# A nanobody against a SnoaL-like protein from Promicromonosporaceae

The target, a SnoaL-like protein or one domain of it: MTTTRLSAHDLIDGWGRLWNGELGLAPWLVTDDFTIRFGNPALAADADALRGPEALAEFIGAFRAGRDGLRYATTVERSGPGHAVCVWRADDDAAGVRVGGIDVFDLGDDGRAAHVWSVTAGRPLA

The starting nanobody: QVQLVESGGGLVQAGGSLRLSCTASGYSIRFLDMAWYRQAPGKERELVAAIDVAGDTNYADSVKGRFTISRDNTKNTVSLQMDSLKPEDTAVYYCNAKGDLYGTGKKEEFWGQGTQVTVSS

Predicted starting complex, target first:
Amino acid sequence: MTTTRLSAHDLIDGWGRLWNGELGLAPWLVTDDFTIRFGNPALAADADALRGPEALAEFIGAFRAGRDGLRYATTVERSGPGHAVCVWRADDDAAGVRVGGIDVFDLGDDGRAAHVWSVTAGRPLA
Amino acid sequence: QVQLVESGGGLVQAGGSLRLSCTASGYSIRFLDMAWYRQAPGKERELVAAIDVAGDTNYADSVKGRFTISRDNTKNTVSLQMDSLKPEDTAVYYCNAKGDLYGTGKKEEFWGQGTQVTVSS
């Protein structure tokens, strides 16, 4: 019997597309009981109660409102059994924004993210 | 860009009530700390009430127990209920929003144009 597992590369690629506004990807990328913690306090109060792919998609959609020029890209990825890590950057040329961050993924049995820690830095890291 | 528009100011008798409203556009207040400030003639602008992204509130001593700040993130609106008004509350009231929009550690700050509240004795 062959079970198809989401690769860490495909998870991280999809994660970037999700944050760039492809909200329909959420159920393919995160588990039904997905949770996330942000280092940015502006996001944490709302996001700490977030559960599952529908809530995640709604959160990202709300976050992107008024930020049409903000674009995410993955610059480094690493993975191992049960975990993945990406180093990302985000740019908004019109707003003069250049930031970076690191997301750490705990993976479920099928390779979807069960939990993410997300930390934003004041500049790109790679 | 965040744009803030206040409404609800006016003339009211001492002991009366007013409700100020501030509606934001261009960005969701869901991710912003919101506040009301006021400035009376000849005085410096002072904080009246604040409500952060978690819903936690803070009030100036002079208004505590009389004023209530609230937020409605679905309507993108912050409100200030002002009860038991005194002539000393006469001022221009300003809506304020602050946030670290991009997680950089640098807070952006936005102001409305203000709405006049006048409390007659």

The site combined two helical stretches of the target, one carrying Ala42, Leu43, Ala45 and Asp46, the other Glu58, Phe59, Ala62 and Phe63. Beside them lay loop residues, including Asn40, Gly66, Arg67, Leu70 and Gly122, and the strand residues Val97, Val99 and Thr120. Numbering is sequential along each chain, with no antibody scheme applied.

In the nanobody's CDR1, Phe31 rested on the target's Leu43, Phe59, Ala62 and Phe63, Arg30 formed salt bridges with its Asp46 and Glu58, and Tyr27 packed against and hydrogen-bonded to its Arg67. From CDR2, Val53 touched the target's Ala42. In CDR3, Tyr102 lay against the target's Leu70 and Val97, with Leu101 and Thr104 also making contact.

All structures and outcomes here were computed from predicted models of the interface, and none was measured. Each step was made on the best design so far, called the parent, and compared with it.

## CDR3 and the target's loops

Step 1 was Leu101Thr + Thr104Asn, both in CDR3. The backbone of Leu101 had hydrogen-bonded to the target's Arg67, and Thr104 had lain against the target's Gly122. The pair was predicted to improve binding and became the parent. Thr101 hydrogen-bonded to Arg67 and made a backbone hydrogen bond with the target's Asn40, while Asn104 reached the target's Val99 as well as Gly122. Their neighbours gained too: the binder's Asp100 formed a backbone hydrogen bond with Asn40, and its Tyr102 added packing on the target's Phe63 and a hydrogen bond to Arg67. The whole loop seems to have seated better, though neither edit can be credited alone.

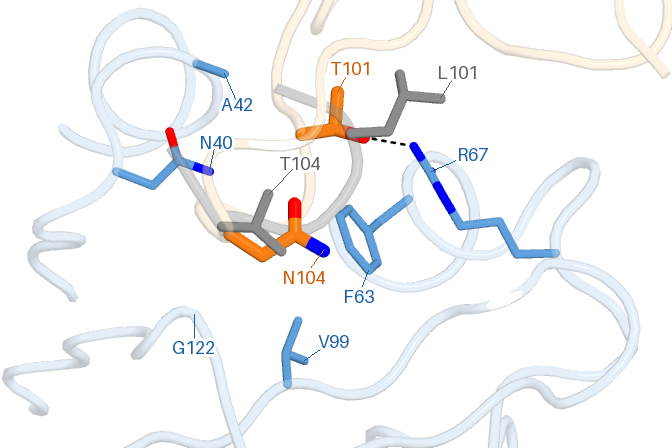
Leu101Thr + Thr104Asn near the target's Asn40, Arg67, Val99 and Gly122, with old side chains in gray, new ones in orange and target residues in blue. Here and below, any dashes link polar atoms that lie close in one sampled model; only those that persist from model to model count as bonds in the text.

Step 2 tried Asp100Glu + Lys106Asp. Asp100 had its new backbone bond with the target's Asn40, and Lys106 was hydrogen-bonded to the backbone of the target's Gly96. Predicted binding was much weaker, and the parent stayed. The variant could not be placed on the target with confidence, so there were no new contacts to read. Aspartate cannot donate a hydrogen bond to a carbonyl as lysine does, and the longer glutamate may have disturbed the loop.

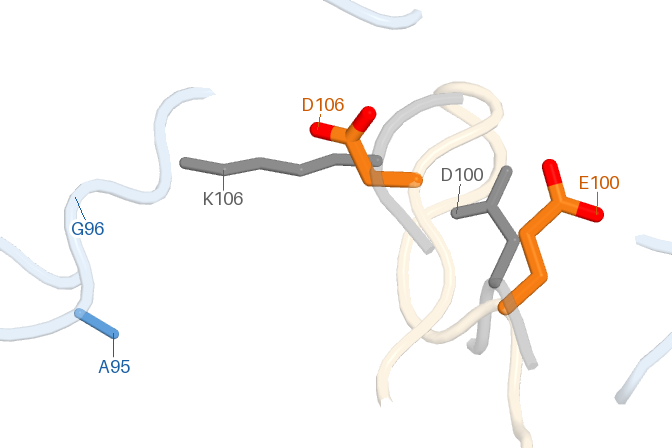
Asp100Glu + Lys106Asp, shown with the target's Ala95 and Gly96.

Step 3 combined Gly26Met in CDR1 with Thr101Ile. Gly26 had only grazed the target's Ala65 and Gly66, while Thr101 had its hydrogen bonds with the target's Asn40 and Arg67. This design came out ahead in the prediction, and both edits were carried forward. Ile101 gave up the hydrogen bond to Arg67 but kept the backbone bond with Asn40, and it packed against the target's Phe63 and Arg67. An aromatic ring and the aliphatic stem of an arginine are plausible partners for a hydrophobic side chain. Met26 still made only glancing contact, so the visible gain was at 101, although the methionine may have contributed.

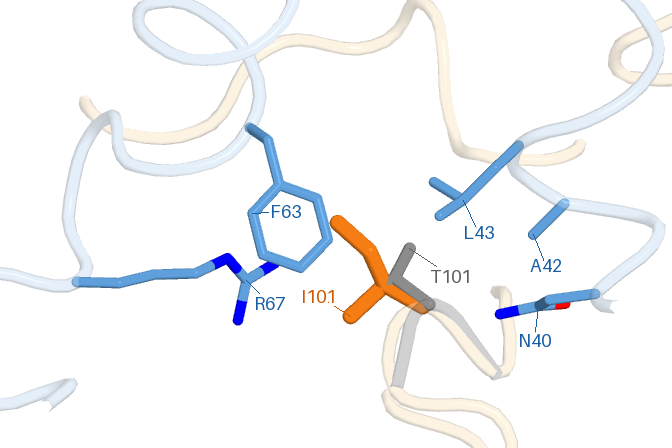
Thr101Ile among the target's Asn40, Leu43, Phe63 and Arg67.

## The helical face around Ala62

In step 4, Tyr27Ile + Ser28Gly changed adjacent CDR1 residues. Tyr27 had been lying on the target's Gly66 and Arg67, and Ser28 on its Ala62. The variant was far inferior by the score and was dropped. Ile27 scarcely reached Arg67, and Gly28 had no consistent contact with the target. Losing both the broad ring and the small serine probably loosened this edge of the interface.

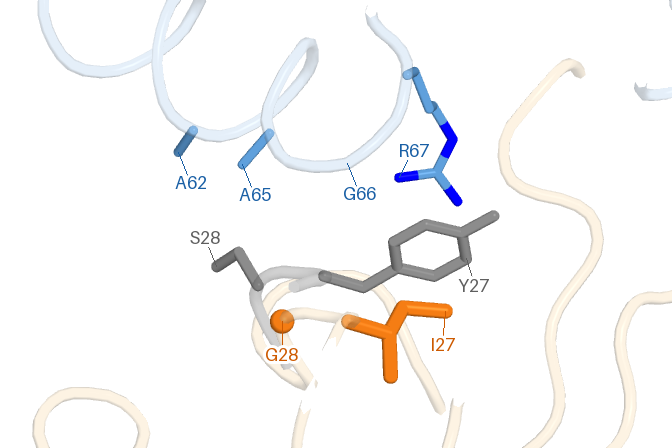
Tyr27Ile + Ser28Gly beside the target's Ala62, Gly66 and Arg67.

Step 5 paired Ser28Asp with Ala54Gly in CDR2. Ser28 sat against the target's Ala62, whereas Ala54 just brushed the target's Ala45. Predicted affinity was far lower, and the parent was kept. No reliable pose emerged. A carboxylate next to an alanine methyl group, on a helix that also carries the target's Glu58, could be hard to accommodate, but a glycine at 54 might also have loosened CDR2.

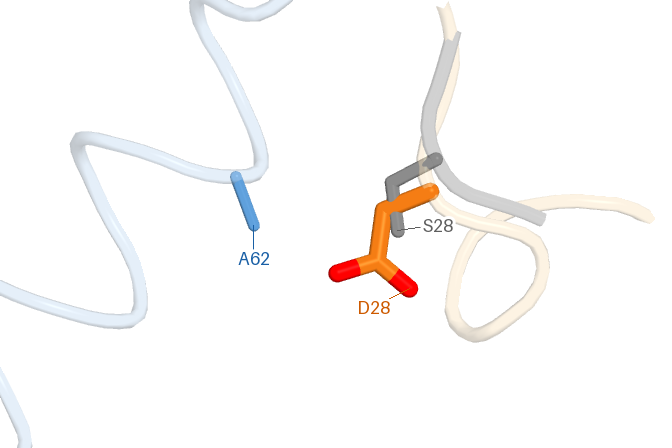
Ser28Asp, laid onto the parent's pose, next to the target's Ala62.

Step 6 was Arg30Gln + Ala54Met. Arg30 had bridged the target's Asp46 and Glu58 and packed on its Ala62, while Ala54 had only its light touch on the target's Ala45. These edits were predicted to impair binding severely and were not kept. The model found no convincing placement. Neutral glutamine cannot form salt bridges, so losing the link between the two acidic helical residues is a likely cause, though the added bulk at 54 cannot be excluded.

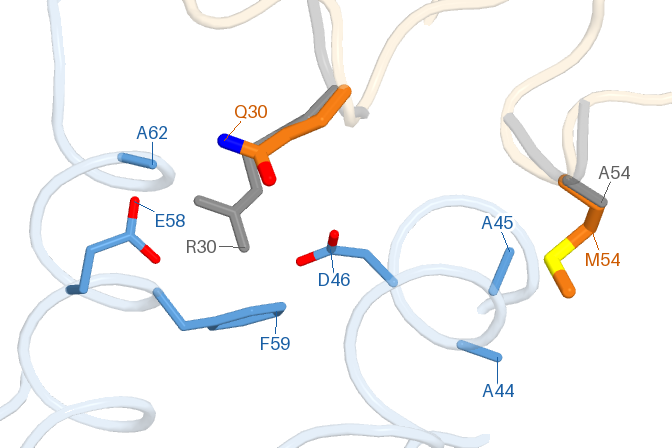
Arg30Gln + Ala54Met, laid onto the parent's pose, with the target's Ala45, Asp46, Glu58 and Ala62.

Step 7 introduced Ser28Phe + Lys106Met. Ser28 lay on the target's Ala62, and in this parent Lys106 no longer had a steady partner. The design came out far behind in the prediction and was set aside. Its pose was unresolved. Since Lys106 had no regular contact to lose, suspicion falls on a phenyl ring placed where a serine already met the helix.

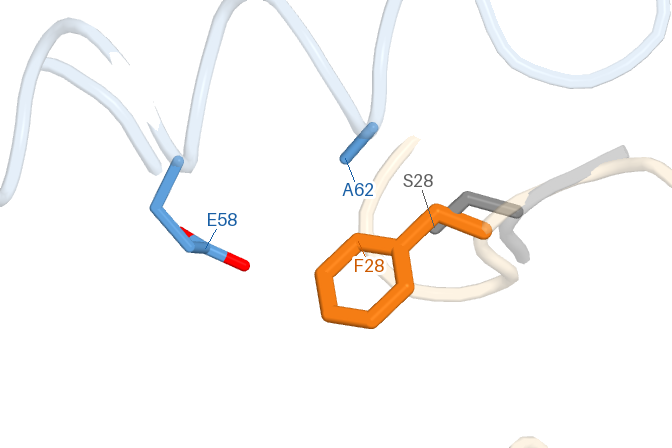
Ser28Phe, laid onto the parent's pose, near the target's Glu58 and Ala62.

Step 8 joined Ser28Val to Gly103Leu in CDR3. Ser28 had its contact with the target's Ala62, and Gly103 skimmed the target's Asn40, Thr120 and Gly122. Predicted binding was far weaker, leaving the parent unchanged. Again there was no trustworthy pose. Valine is branched and lacks serine's hydroxyl, while leucine adds bulk and forbids some backbone angles open to glycine. Either change could have unseated its loop.

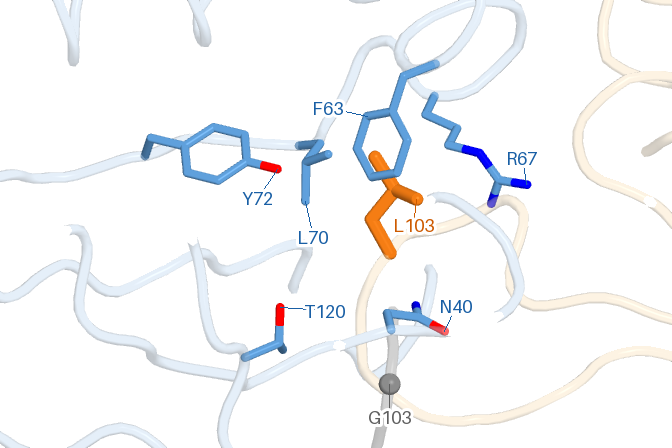
Gly103Leu, laid onto the parent's pose, among the target's Asn40, Phe63, Arg67, Leu70, Tyr72 and Thr120.

## Around the target's Arg67

Step 9 made Ile101Phe + Glu108Gln in CDR3. Ile101 had its backbone bond with the target's Asn40 and its packing on Phe63 and Arg67, and Glu108 formed a salt bridge with that same arginine. Predicted affinity was much lower, so the parent stood. Phe101 retained the contacts of the isoleucine, but Gln108 made no lasting contact. The lost charge pair is the more evident explanation, although the larger ring may also have fitted less well.

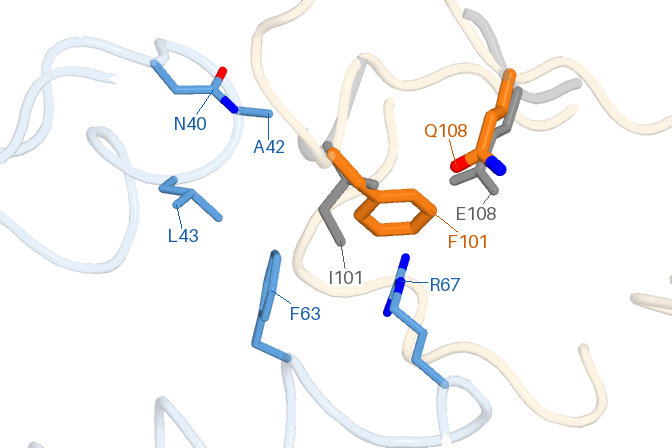
Ile101Phe + Glu108Gln with the target's Asn40, Phe63 and Arg67.

Step 10, Ile101Leu + Glu108Lys, altered the same two binder residues, one packed on the target's Phe63 and Arg67 and the other paired with the charge of Arg67. By the score it was greatly inferior, and it was discarded. Lys108 only grazed the target's Ala95. Leu101 still touched Arg67 but lost Phe63 and the backbone bond with the target's Asn40, and the binder's Tyr102 also came off Phe63. Replacing the arginine's acidic partner with a positive charge may have shifted the whole loop.

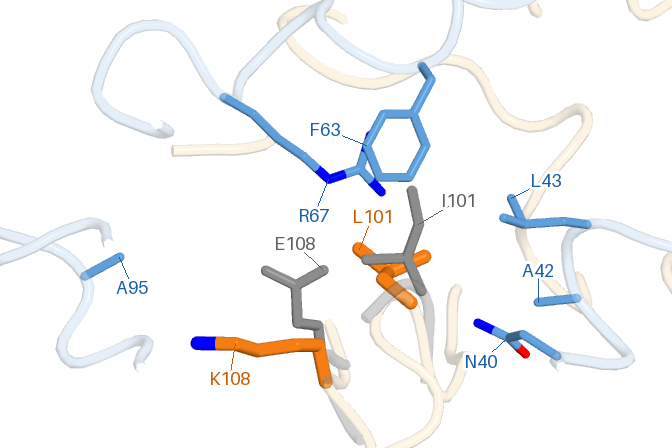
Ile101Leu + Glu108Lys with the target's Asn40, Phe63, Arg67 and Ala95.

Step 11 tested Lys106Asn + Glu108Asp. Lys106 had no regular contact, and Glu108 held its salt bridge with the target's Arg67. The variant came out behind in the prediction and was not adopted. Neither new residue engaged the target steadily. Aspartate keeps the charge but is one methylene shorter, which suggests that position 108 needed reach as well as a negative charge.

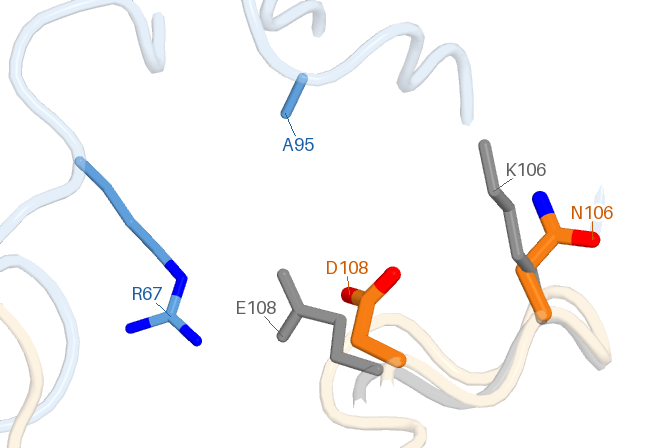
Glu108Asp + Lys106Asn, shown with the target's Arg67 and Ala95.

## The periphery of CDR2 and CDR3

Step 12 was Thr57Ile in CDR2 with Lys107Pro in CDR3. Neither original residue touched the target consistently. The design was superior by the score and became the new parent. Ile57 and Pro107 also stayed clear of the target, so the contacts do not explain the result. Proline restricts the backbone and might have steadied CDR3 next to the binder's Glu108, but that is conjecture, and the edits were never separated.

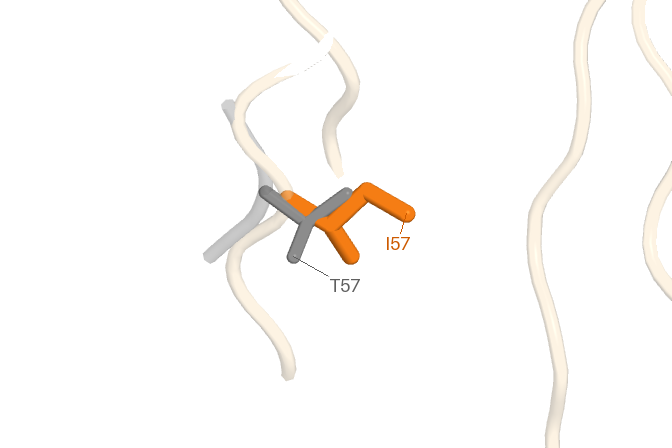
Thr57Ile, with no target residue near enough to be drawn.

## CDR1 and CDR3 along the stretch from Ala62 to Arg67

Step 13 put Ser28Asp + Ala54Leu on this parent. Ser28 still rested on the target's Ala62, and Ala54 still brushed its Ala45. The pair was predicted to impair binding greatly and was dropped. No dependable pose was found. Asp28 had now fared badly alongside both a smaller and a larger residue at 54, which points toward the aspartate without isolating it.

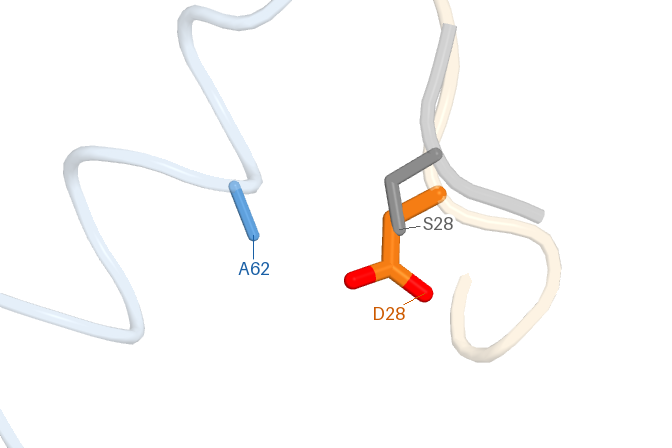
Ser28Asp, laid onto the parent's pose, beside the target's Ala62.

Step 14, Met26Gly + Ile101Leu, restored the starting residues at both positions. Met26 by now packed on the target's Gly66, and Ile101 had its usual contacts with the target's Asn40, Phe63 and Arg67. Predicted affinity was lower, so Met26 and Ile101 stayed. Gly26 made only slight contact with the target's Ala65 and Gly66, while Leu101 kept the isoleucine's partners. The methionine's packing may therefore have mattered, or isoleucine's shape may have fitted better. That leucine could hold these contacts also hints that Lys108 drove the losses in step 10.

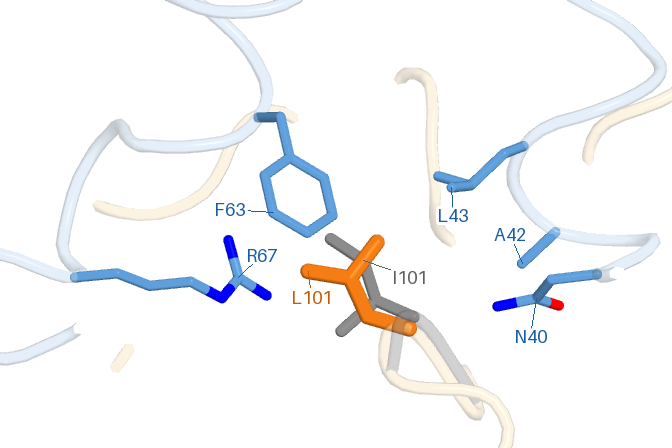
Ile101Leu among the target's Asn40, Leu43, Phe63 and Arg67.

Step 15 tried Ser28Arg + Tyr102Ile. Ser28 touched the target's Ala62, and Tyr102 packed on the target's Phe63, Arg67, Leu70 and Val97 while hydrogen-bonding to Arg67. Predicted binding was very much weaker, and the parent remained. The complex could not be modelled with confidence. Isoleucine offers neither tyrosine's broad ring nor its hydroxyl, but every variant altering Ser28 had done badly, so the arginine could equally have been responsible.

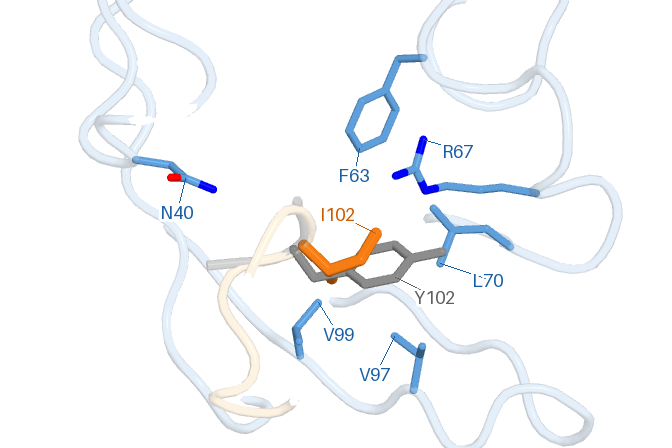
Tyr102Ile among the target's Phe63, Arg67, Leu70 and Val97.

Step 16 combined Tyr27Ile + Ile101Arg. Tyr27 lay on the target's Gly66 and Arg67, and Ile101 packed on its Phe63 and Arg67, with the backbone bond to its Asn40. This variant was inferior by the score and was not kept. Ile27 merely grazed the target's Ala65. Arg101 kept the Asn40 bond and the Phe63 packing and added hydrogen bonds to the backbone of the target's Phe63 and Ala65, but it brought a positive charge close to Arg67. That repulsion and the missing tyrosine ring probably outweighed the new bonds.

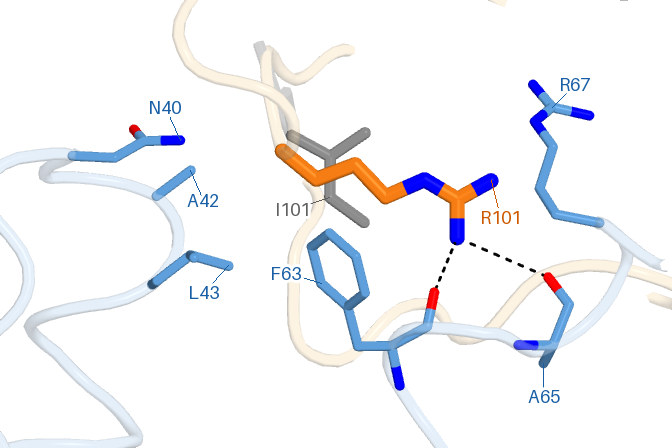
Ile101Arg with the target's Asn40, Phe63, Ala65 and Arg67.

## The whole interface

The best design was the one made in step 12: QVQLVESGGGLVQAGGSLRLSCTASMYSIRFLDMAWYRQAPGKERELVAAIDVAGDINYADSVKGRFTISRDNTKNTVSLQMDSLKPEDTAVYYCNAKGDIYGNGKPEEFWGQGTQVTVSS

It differed from the start by Gly26Met + Thr57Ile + Leu101Ile + Thr104Asn + Lys107Pro. It came out far ahead of the starting nanobody in the prediction, and its interface was modelled with confidence.

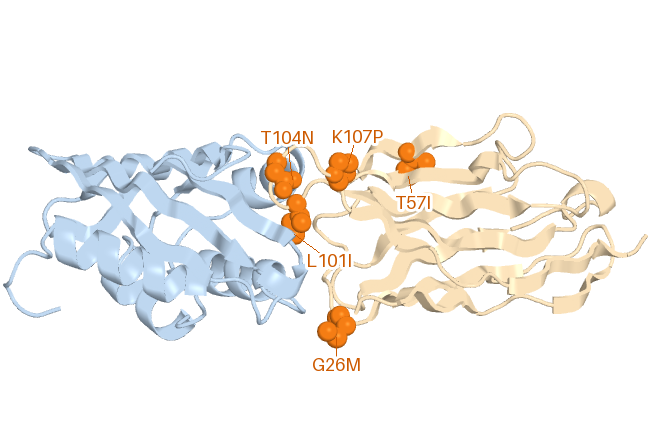
The final complex, with the target in pale blue, the binder in pale orange and the side chains that differ from the start as orange spheres.

Against this target, the predictions favored a binder that surrounds Arg67 and covers the neighbouring Phe63. In CDR3 that meant a hydrophobic isoleucine at 101, a tyrosine at 102 extending to the target's Leu70 and Val97, and a glutamate at 108 long enough to pair with the arginine. Backbone hydrogen bonds tied the binder's 100 and 101 to the target's Asn40, and the binder's Asn104 lay on Val99 and Gly122.

In CDR1, the favored arrangement had Met26 and the ring of Tyr27 against the target's Gly66 and Arg67, a small serine at 28 against its Ala62, and a positive Arg30 between its Asp46 and Glu58. The binder's Phe31, on the hydrophobic helical patch, and Val53, finally on the target's Ala45, were never varied.

The predictions disfavored designs that brought positive charge near the target's Arg67, shortened or neutralized the binder's Glu108, removed the charge of its Arg30, exchanged either interface tyrosine for isoleucine, or replaced Ser28. Changes to the binder's Ala54, Asp100 and Gly103 also appeared only in poorer designs. Because edits always came in pairs, these preferences are inferences, best supported at positions 28 and 108, where several different replacements pointed the same way.